Student: The target is a restriction endonuclease from Actinomycetes: MADWHARKEAGDRHEHRVARELEERGWTVQLCGQGTYPAAIQRALSRTDSQLRQFPDLIAARGTDVITIDAKTRMHSLHTGRYTISRKCLIAGLHFLGAHAPIPLYYVFGQMGVLTPAEVMHYGSIGFRHPSGSYYLVNSHLAHRFDDVFGAPVNSMTA

The starting minibinder is: MTEKQQSQQAIVRALGAIFGTEAPALLESMDRQAEEREARGTPDADPDNGGLTLAEVRVVLAEVFQAMRDQNAALLRKFEEENRRE

Computed backbone of the complex, before any changes:
Amino acid sequence: MADWHARKEAGDRHEHRVARELEERGWTVQLCGQGTYPAAIQRALSRTDSQLRQFPDLIAARGTDVITIDAKTRMHSLHTGRYTISRKCLIAGLHFLGAHAPIPLYYVFGQMGVLTPAEVMHYGSIGFRHPSGSYYLVNSHLAHRFDDVFGAPVNSMTA
Amino acid sequence: MTEKQQSQQAIVRALGAIFGTEAPALLESMDRQAEEREARGTPDADPDNGGLTLAEVRVVLAEVFQAMRDQNAALLRKFEEENRRE
């Protein structure tokens, strides 16, 4: 049905929340996903197999530490507590890591749990949903806490 | 240099390095594909390219990568301006 706009808006809100949470923890953050490119560029890329079609949503740095982030809002079910990511997205993330090491890539999910592509491969179980294709399910309890990966908010560090 | 300024420079350098790797590799790959199609006698325009020839796609992608370099330079200027106001 026609809730495409609601899903897009929810994804945009999560991406901005992740950026704000990183900034509160001392990271400098820049949106860098394909959606930030001019429309003509997005159309040209759509005609290719370029890895830039699947570029991470955010790039961030704290001092010399540079990271990239894909902000993922999807859960398979809140009641099962599992995160989902498409196989296509995971393959693109692994290619990014191979091409641009040592820059890490993190998936940050809607409950702010954090997983790397390697952890999704290790812990995940493979499912299939016609017609969307293969996907991975990972129990959210296996995800790292956001603060354990990215640090605590700088204003709260004086406690 | 502040940690914020150091962070900003790190982002600009990382994006520049990524684009520097991706643009030549993609353009070289497209040149190879065009050469292979020419050697086989296969037309450049095919359904996988949405009706554009590989030469036309290559020109558009070169413009894409120049635009990305321009955006990265603009990002650096933005950071420099923000630092002046602080």
């Amino acid at each position: 049905m026609a809730d495409w706009h609601a899903r897009k808006e929810a994804g945009d809100r999560h991406e901005h929340r992740v950026a704000r949470e990183l900034e509160e923890r001392g990271w400098t953050v820049q949106l860098c996903g394909q959606g930030t490119y001019p429309a003509a560029i997005q159309r040209a890329l759509s005609r290719t197999d370029s890895q830039l079609r699947q570029f991470p949503d955010l790039i961030a740095a704290r001092g010399t530490d540079v990271i990239t982030i894909d902000a993922k809002t999807r859960m398979h079910s809140l009641h099962t507590g599992r995160y989902t990511i498409s196989r296509k997205c995971l393959i693109a993330g692994l290619h990014f890591l191979g091409a641009h090491a040592p820059i890490p890539l993190y998936y940050v999910f809607g409950q702010m749990g954090v997983l790397t592509p390697a952890e999704v491969m290790h812990y995940g179980s493979i499912g299939f949903r016609h017609p969307s294709g293969s996907y991975y399910l990972v129990n959210s309890h296996l995800a790292h806490r956001f603060d354990d990966v990215f640090g605590a908010p700088v204003n709260s560090m004086t406690a | 240099m502040t940690e914020k300024q150091q962070s900003q420079q790190a982002i600009v350098r990382a994006l520049g390095a990524i684009f520097g790797t991706e643009a030549p590799a993609l353009l070289e790959s497209m040149d190879r594909q065009a050469e292979e199609r020419e050697a086989r006698g296969t037309p450049d325009a095919d359904p996988d390219n949405g009706g554009l020839t590989l030469a036309e796609v290559r020109v558009v992608l070169a413009e894409v990568f120049q635009a990305m370099r321009d955006q990265n330079a603009a990002l650096l200027r933005k950071f420099e301006e923000e630092n002046r106001r602080e």

How does it sit?

Tutor: The structures and binding effects here are all computed, not measured, and may be mistaken. On the binder's first helix, Ser7 hydrogen-bonds to the backbone of target Ala61 and Gly63, Ile11 lies against a target strand, and Ile18 meets target Phe55, Phe96, His100 and Ile103. The second helix faces target Tyr37, Ile41 and Ala44.

Student: The first variant is Q6S, L26Y and L52F. Gln6 touches target Gly63, while the leucines graze target Ser50 and Arg47 respectively.

Tutor: Predicted binding is essentially unchanged. The rings lean on those same partners and Ser6 mostly lets go, so these may be peripheral contacts. The starting design remains the incumbent.

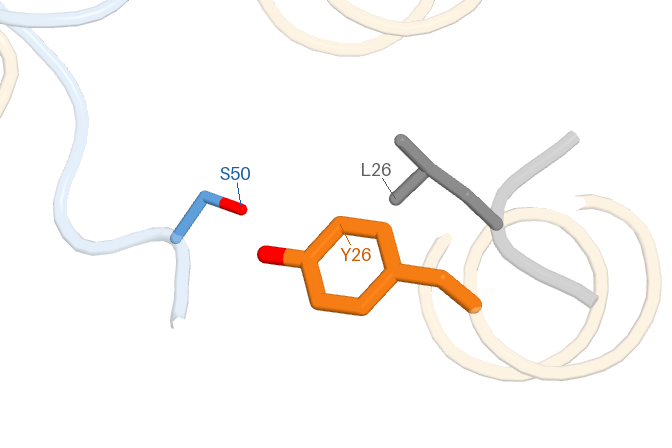
L26Y beside target Ser50, with the old side chain gray, the new one orange and target residues blue. Throughout, dashed lines are the polar contacts of just the one model drawn; the text counts only contacts that most of the models share.

Student: What about L52D, V64I and M68F? Leu52 grazes target Arg47, Val64 touches target Ile41, and Met68 meets target Tyr37 and Leu52.

Tutor: This scores level with the incumbent and isn't kept. Ile64 retains Ile41, Phe68 retains only Tyr37, and Asp52 forms no salt bridge with Arg47.

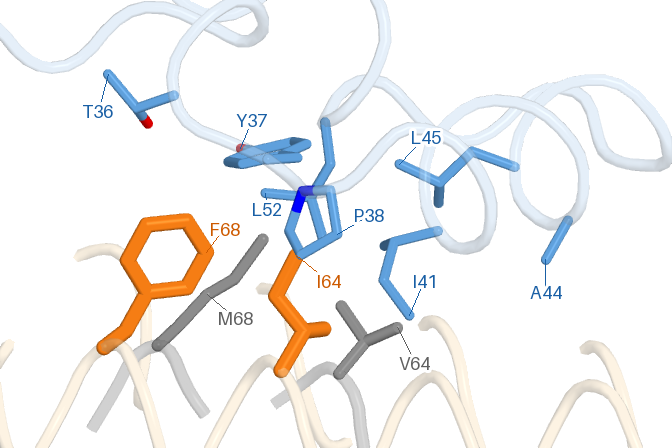
V64I and M68F near target Tyr37, Ile41 and Leu52.

Student: And M30L with V57K? Met30 has no lasting contact, and Val57 brushes target Thr48.

Tutor: The pair is superior by the score and becomes the incumbent. Lys57 rests on Thr48 and forms a salt bridge with target Asp49. That charge pairing plausibly helps, though Leu30, still off the interface, could contribute.

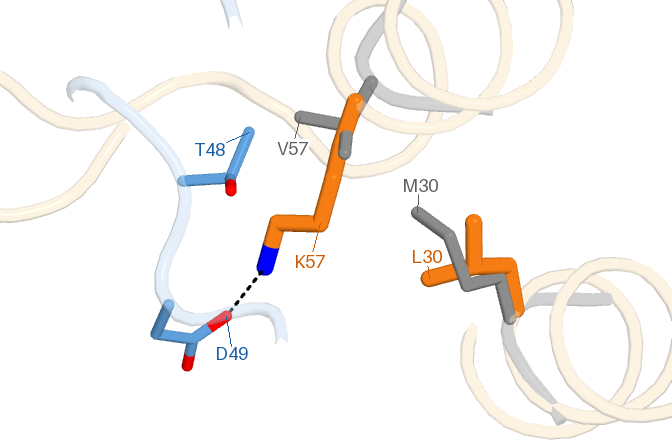
V57K and M30L, with target Thr48 and Asp49.

Student: Next come E3H and S7I. Glu3 touches target Gly63, and Ser7 has its backbone hydrogen bonds.

Tutor: It scores far below the incumbent, and the binder cannot be placed reliably. Isoleucine lacks serine's hydroxyl, a likely cause, although His3 isn't cleared.

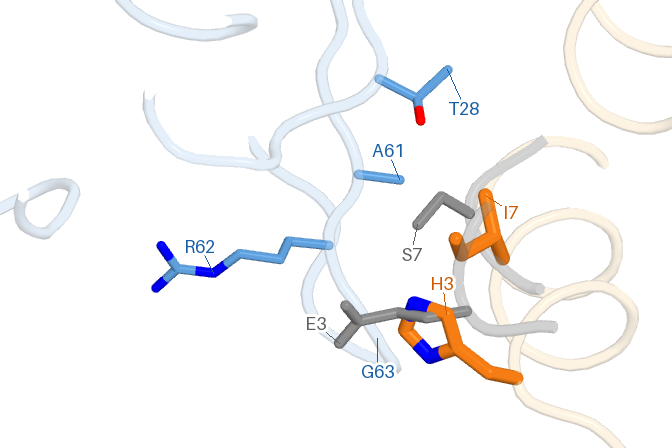
S7I and E3H near target Thr28, Ala61, Arg62 and Gly63.

Student: How about I18F and L26A? Ile18 sits in the target's Phe55 pocket, and Leu26 now touches target Leu52.

Tutor: Predicted binding is improved, and both carry forward. Phe18 keeps the old partners and adds target Ile59 and Thr68, while Ala26 loses contact. The ring probably fills this hydrophobic pocket more completely.

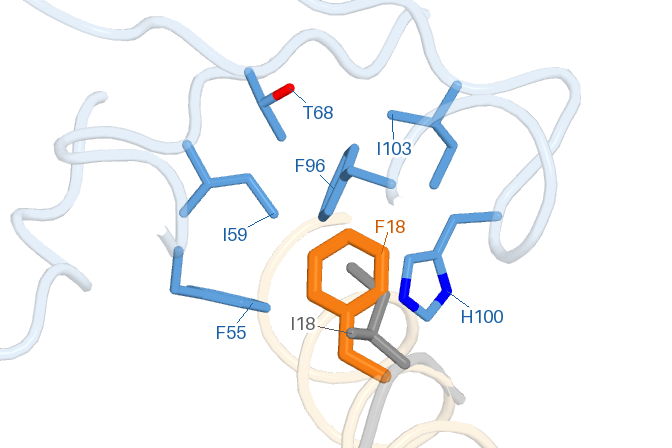
I18F among target Phe55, Ile59, Thr68, Phe96, His100 and Ile103.

Student: Then V60S and L75H? Val60 rests on target Ala44, and Leu75 on target Gln30.

Tutor: Together they are computed to be strongly unfavorable. Neither new residue holds onto the target, and the binder repositions. Both replace nonpolar side chains with polar ones, so either could be responsible.

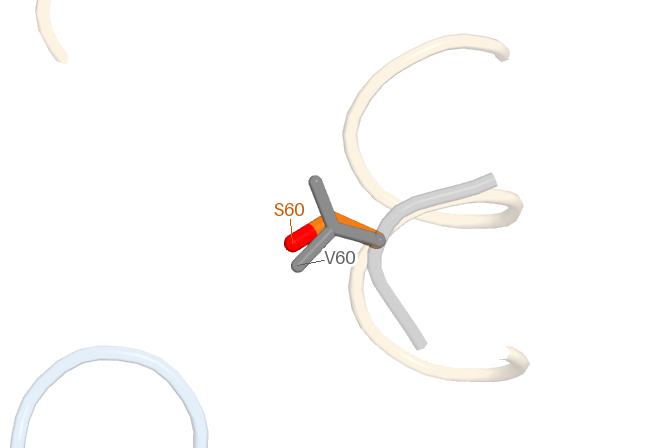
V60S, with no target residue near enough to draw.

Student: What if L75H comes with F18Y? Leu75 touches target Gln30, and Phe18 fills the pocket.

Tutor: That is far inferior by the score. Tyr18 hydrogen-bonds to the backbone of target Gln51 but leaves target Ile59, Thr68 and Ile103, suggesting the hydroxyl draws the ring outward. His75 again loses contact and may share the blame.

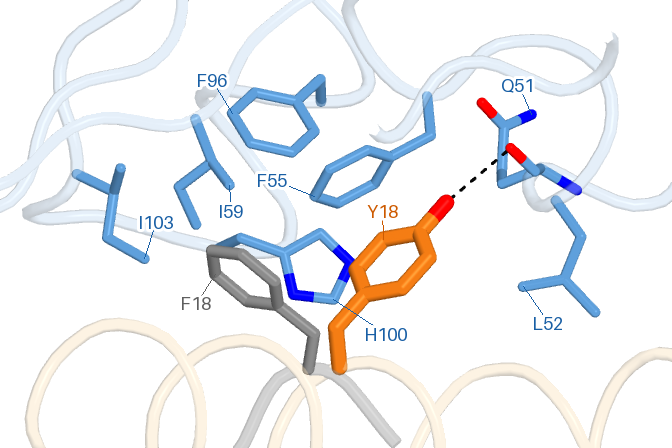
F18Y with target Gln51, Phe55, Ile59, Phe96 and His100.

Student: Now A26L, N49R and V64W. Ala26 and Asn49 make no regular contact, and Val64 touches target Tyr37, Ile41 and Leu45.

Tutor: This scores above the incumbent and replaces it. Trp64 lies against Tyr37 and Ile41, Leu26 reaches target Thr48 and Ser50, and Arg49 stays free. The binder resettles, bringing its Phe19 onto target Tyr37 and Leu52, and its Asp48 into a salt bridge with target Arg47. The broad indole may encourage that fit, but this variant doesn't isolate it.

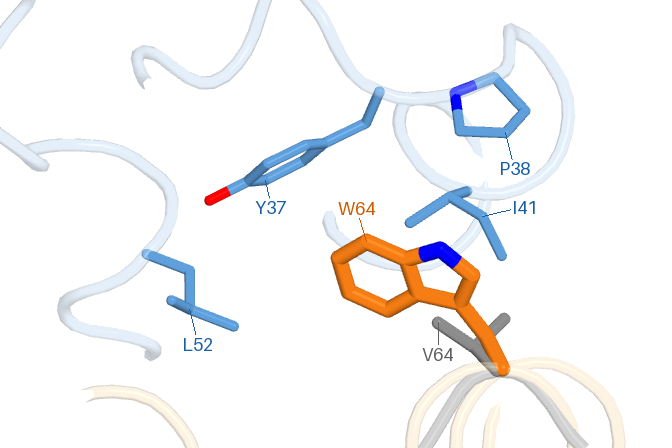
V64W beside target Tyr37, Pro38, Ile41 and Leu52.

Student: What of L15V, R49W and W64V? Leu15 touches target Ile59, Arg49 is free, and Trp64 meets target Tyr37 and Ile41.

Tutor: Predicted binding is greatly reduced. Val15 keeps Ile59 and Trp49 gains target Arg47 and Thr48, but binder Val64 and Phe19 both lose Tyr37, and the Asp48 salt bridge disappears. The new loop contacts apparently cannot compensate.

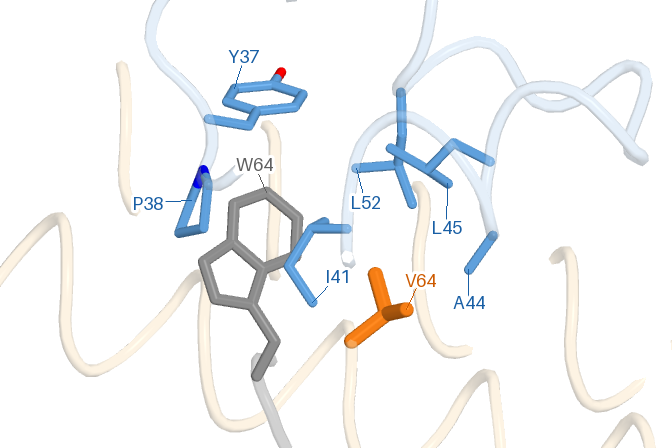
W64V near target Tyr37, Ile41, Leu45 and Leu52.

Student: And I11K, A14I and L61R? Ile11 touches target Thr28, Gln30 and Ile59 through Ala61. Ala14 skims target Ile59 and Val66, and Leu61 meets target Ala44 and Leu45.

Tutor: It scores far below the incumbent, with no dependable docking. Putting charges against largely nonpolar surfaces is probably costly, and Ile14 may add crowding.

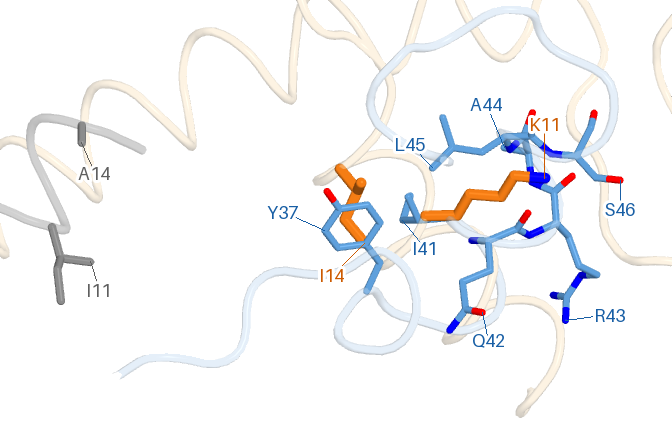
I11K and A14I, with target Tyr37 and Ile41 through Ser46.

Student: How do L15Q and W64V fare? The old residues contact target Ile59 and the target's Tyr37–Ile41 patch, respectively.

Tutor: They are computed to be very unfavorable. Gln15 still reaches Ile59 and Val64 the patch, but binder Phe19 loses both partners. A polar amide may also be a poor neighbor for Ile59.

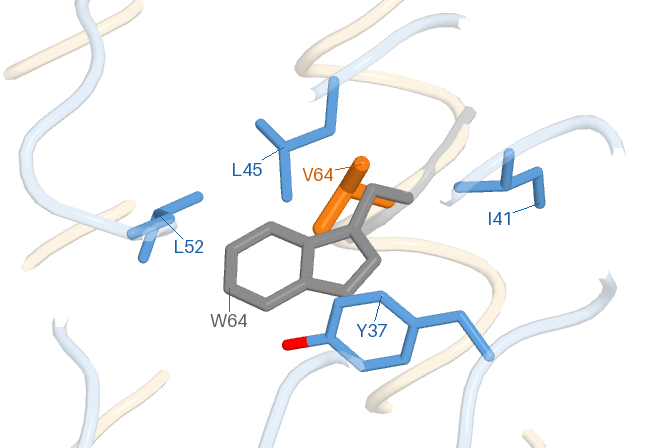
W64V with target Tyr37, Ile41, Leu45 and Leu52.

Student: Suppose W64V, at that same patch, comes with A25I. Ala25 has no regular partner.

Tutor: The variant is inferior by the score, though less severely. Ile25 stays off the target and Val64 touches the patch, while binder Phe19 again disengages. Trp64 may therefore support its neighbors' contacts.

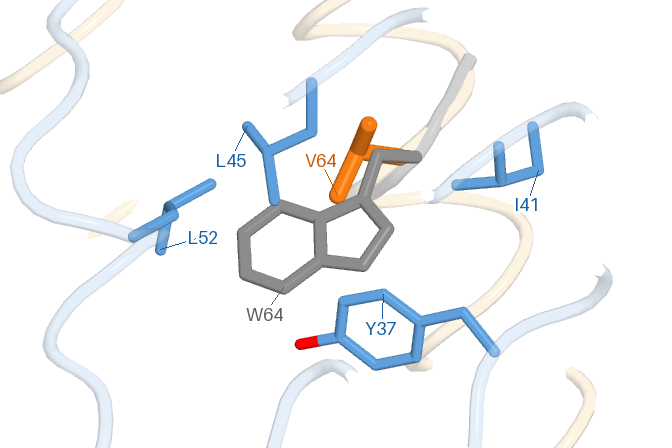
W64V facing target Tyr37, Ile41, Leu45 and Leu52.

Student: Next are E3Y, S7W and S29K. Glu3 skims target Arg62 and Gly63, Ser7 bonds to the target backbone, and Ser29 brushes target Asp49.

Tutor: Predicted binding is sharply reduced. Neither new ring finds a lasting partner, and Lys29 only brushes Asp49. The binder moves, and its Phe18 loses part of the pocket. As with isoleucine, tryptophan probably cannot replace the small serine anchor.

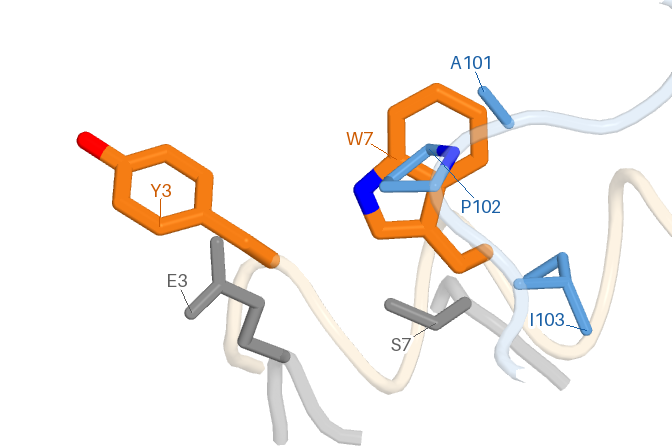
S7W and E3Y, with target Ala101, Pro102 and Ile103.

Student: What about A25I with R49W? Neither old residue engages the target.

Tutor: They score about even with the incumbent, which stays. Trp49 touches target Ser46, Ile25 touches nothing, and binder Phe19 loses target Tyr37. Since both seem tolerated, W64V probably contributed to the earlier losses, although that Phe19 contact alone cannot explain them.

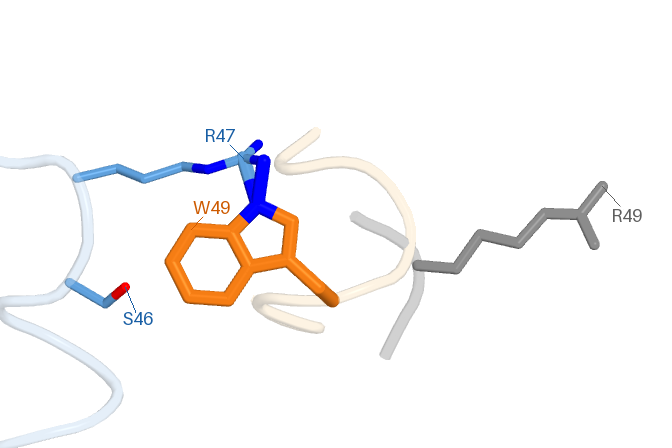
R49W beside target Ser46 and Arg47.

Student: And Q8E, A10E and F19L? Gln8 grazes target Thr28, Ala10 skims target Ala61, Gly63, Thr64 and Val66, and Phe19 meets target Tyr37 and Leu52.

Tutor: This is far inferior by the score, and its placement is uncertain. Glu10 may be too large and charged for its spot, but the three effects can't be separated.

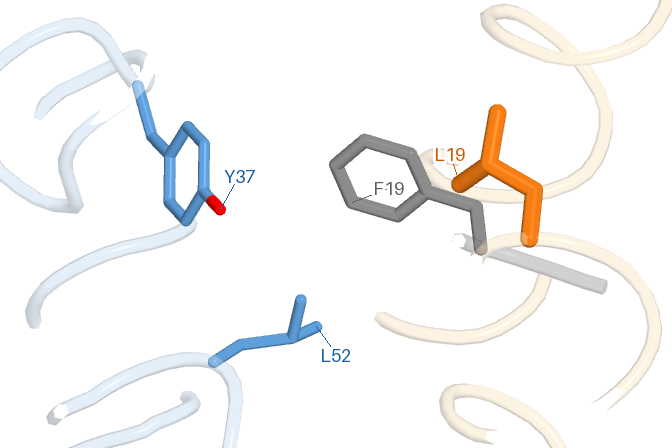
F19L near target Tyr37 and Leu52.

Student: Then E3Q, I11A and D48G? Glu3 skims target Arg62 and Gly63, Ile11 covers the target's Ile59 strand, and Asp48 pairs with target Arg47.

Tutor: The combination is computed to be strongly unfavorable, and no trustworthy complex emerges. Alanine would leave the strand poorly covered and glycine cannot form the salt bridge, so either might matter.

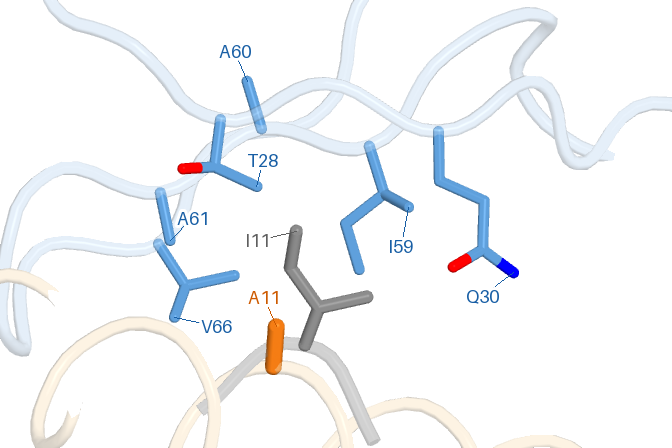
I11A with target Thr28, Gln30, Ile59, Ala60, Ala61 and Val66.

Student: What about L15V with W64V? Leu15 touches target Ile59, and Trp64 target Tyr37 and Ile41.

Tutor: It scores far below the incumbent. Val64 retains both partners, but Val15 only grazes Ile59, and binder Ile11 loses it. The drop exceeds that for A25I with W64V, suggesting Leu15 matters in its own right.

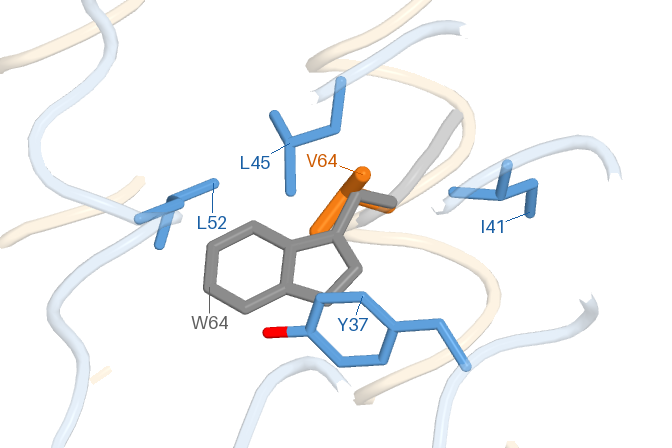
W64V among target Tyr37, Ile41, Leu45 and Leu52.

Student: Which design is best overall?

Tutor: The one carrying I18F, M30L, N49R, V57K and V64W, with Leu26 restored. It scores far above the start, and its interface is confidently predicted: MTEKQQSQQAIVRALGAFFGTEAPALLESLDRQAEEREARGTPDADPDRGGLTLAEKRVVLAEWFQAMRDQNAALLRKFEEENRRE

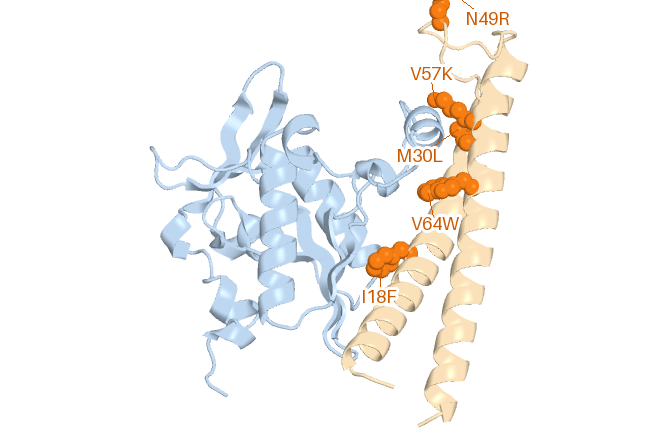
The final complex, with the target pale blue, the binder pale orange and the changed side chains as orange spheres.

Student: So what does this target want?

Tutor: The predictions favor a small hydrogen-bonding serine at binder position 7, facing the backbone of target Ala61 and Gly63, with aliphatic Ile11 and Leu15 over target Ile59. They favor Phe18 in the pocket of target Phe55, Phe96 and His100, Trp64 and Phe19 against target Tyr37, and nonpolar Val60 and Leu61 by target Ala44. Asp48 complements target Arg47, while Lys57 ends up bonding to the backbone of target Ser46.

Mostly on the evidence of combined changes, they disfavor bulk at binder position 7, polar or charged groups at the hydrophobic contacts, and smaller side chains at 11, 15 or 64.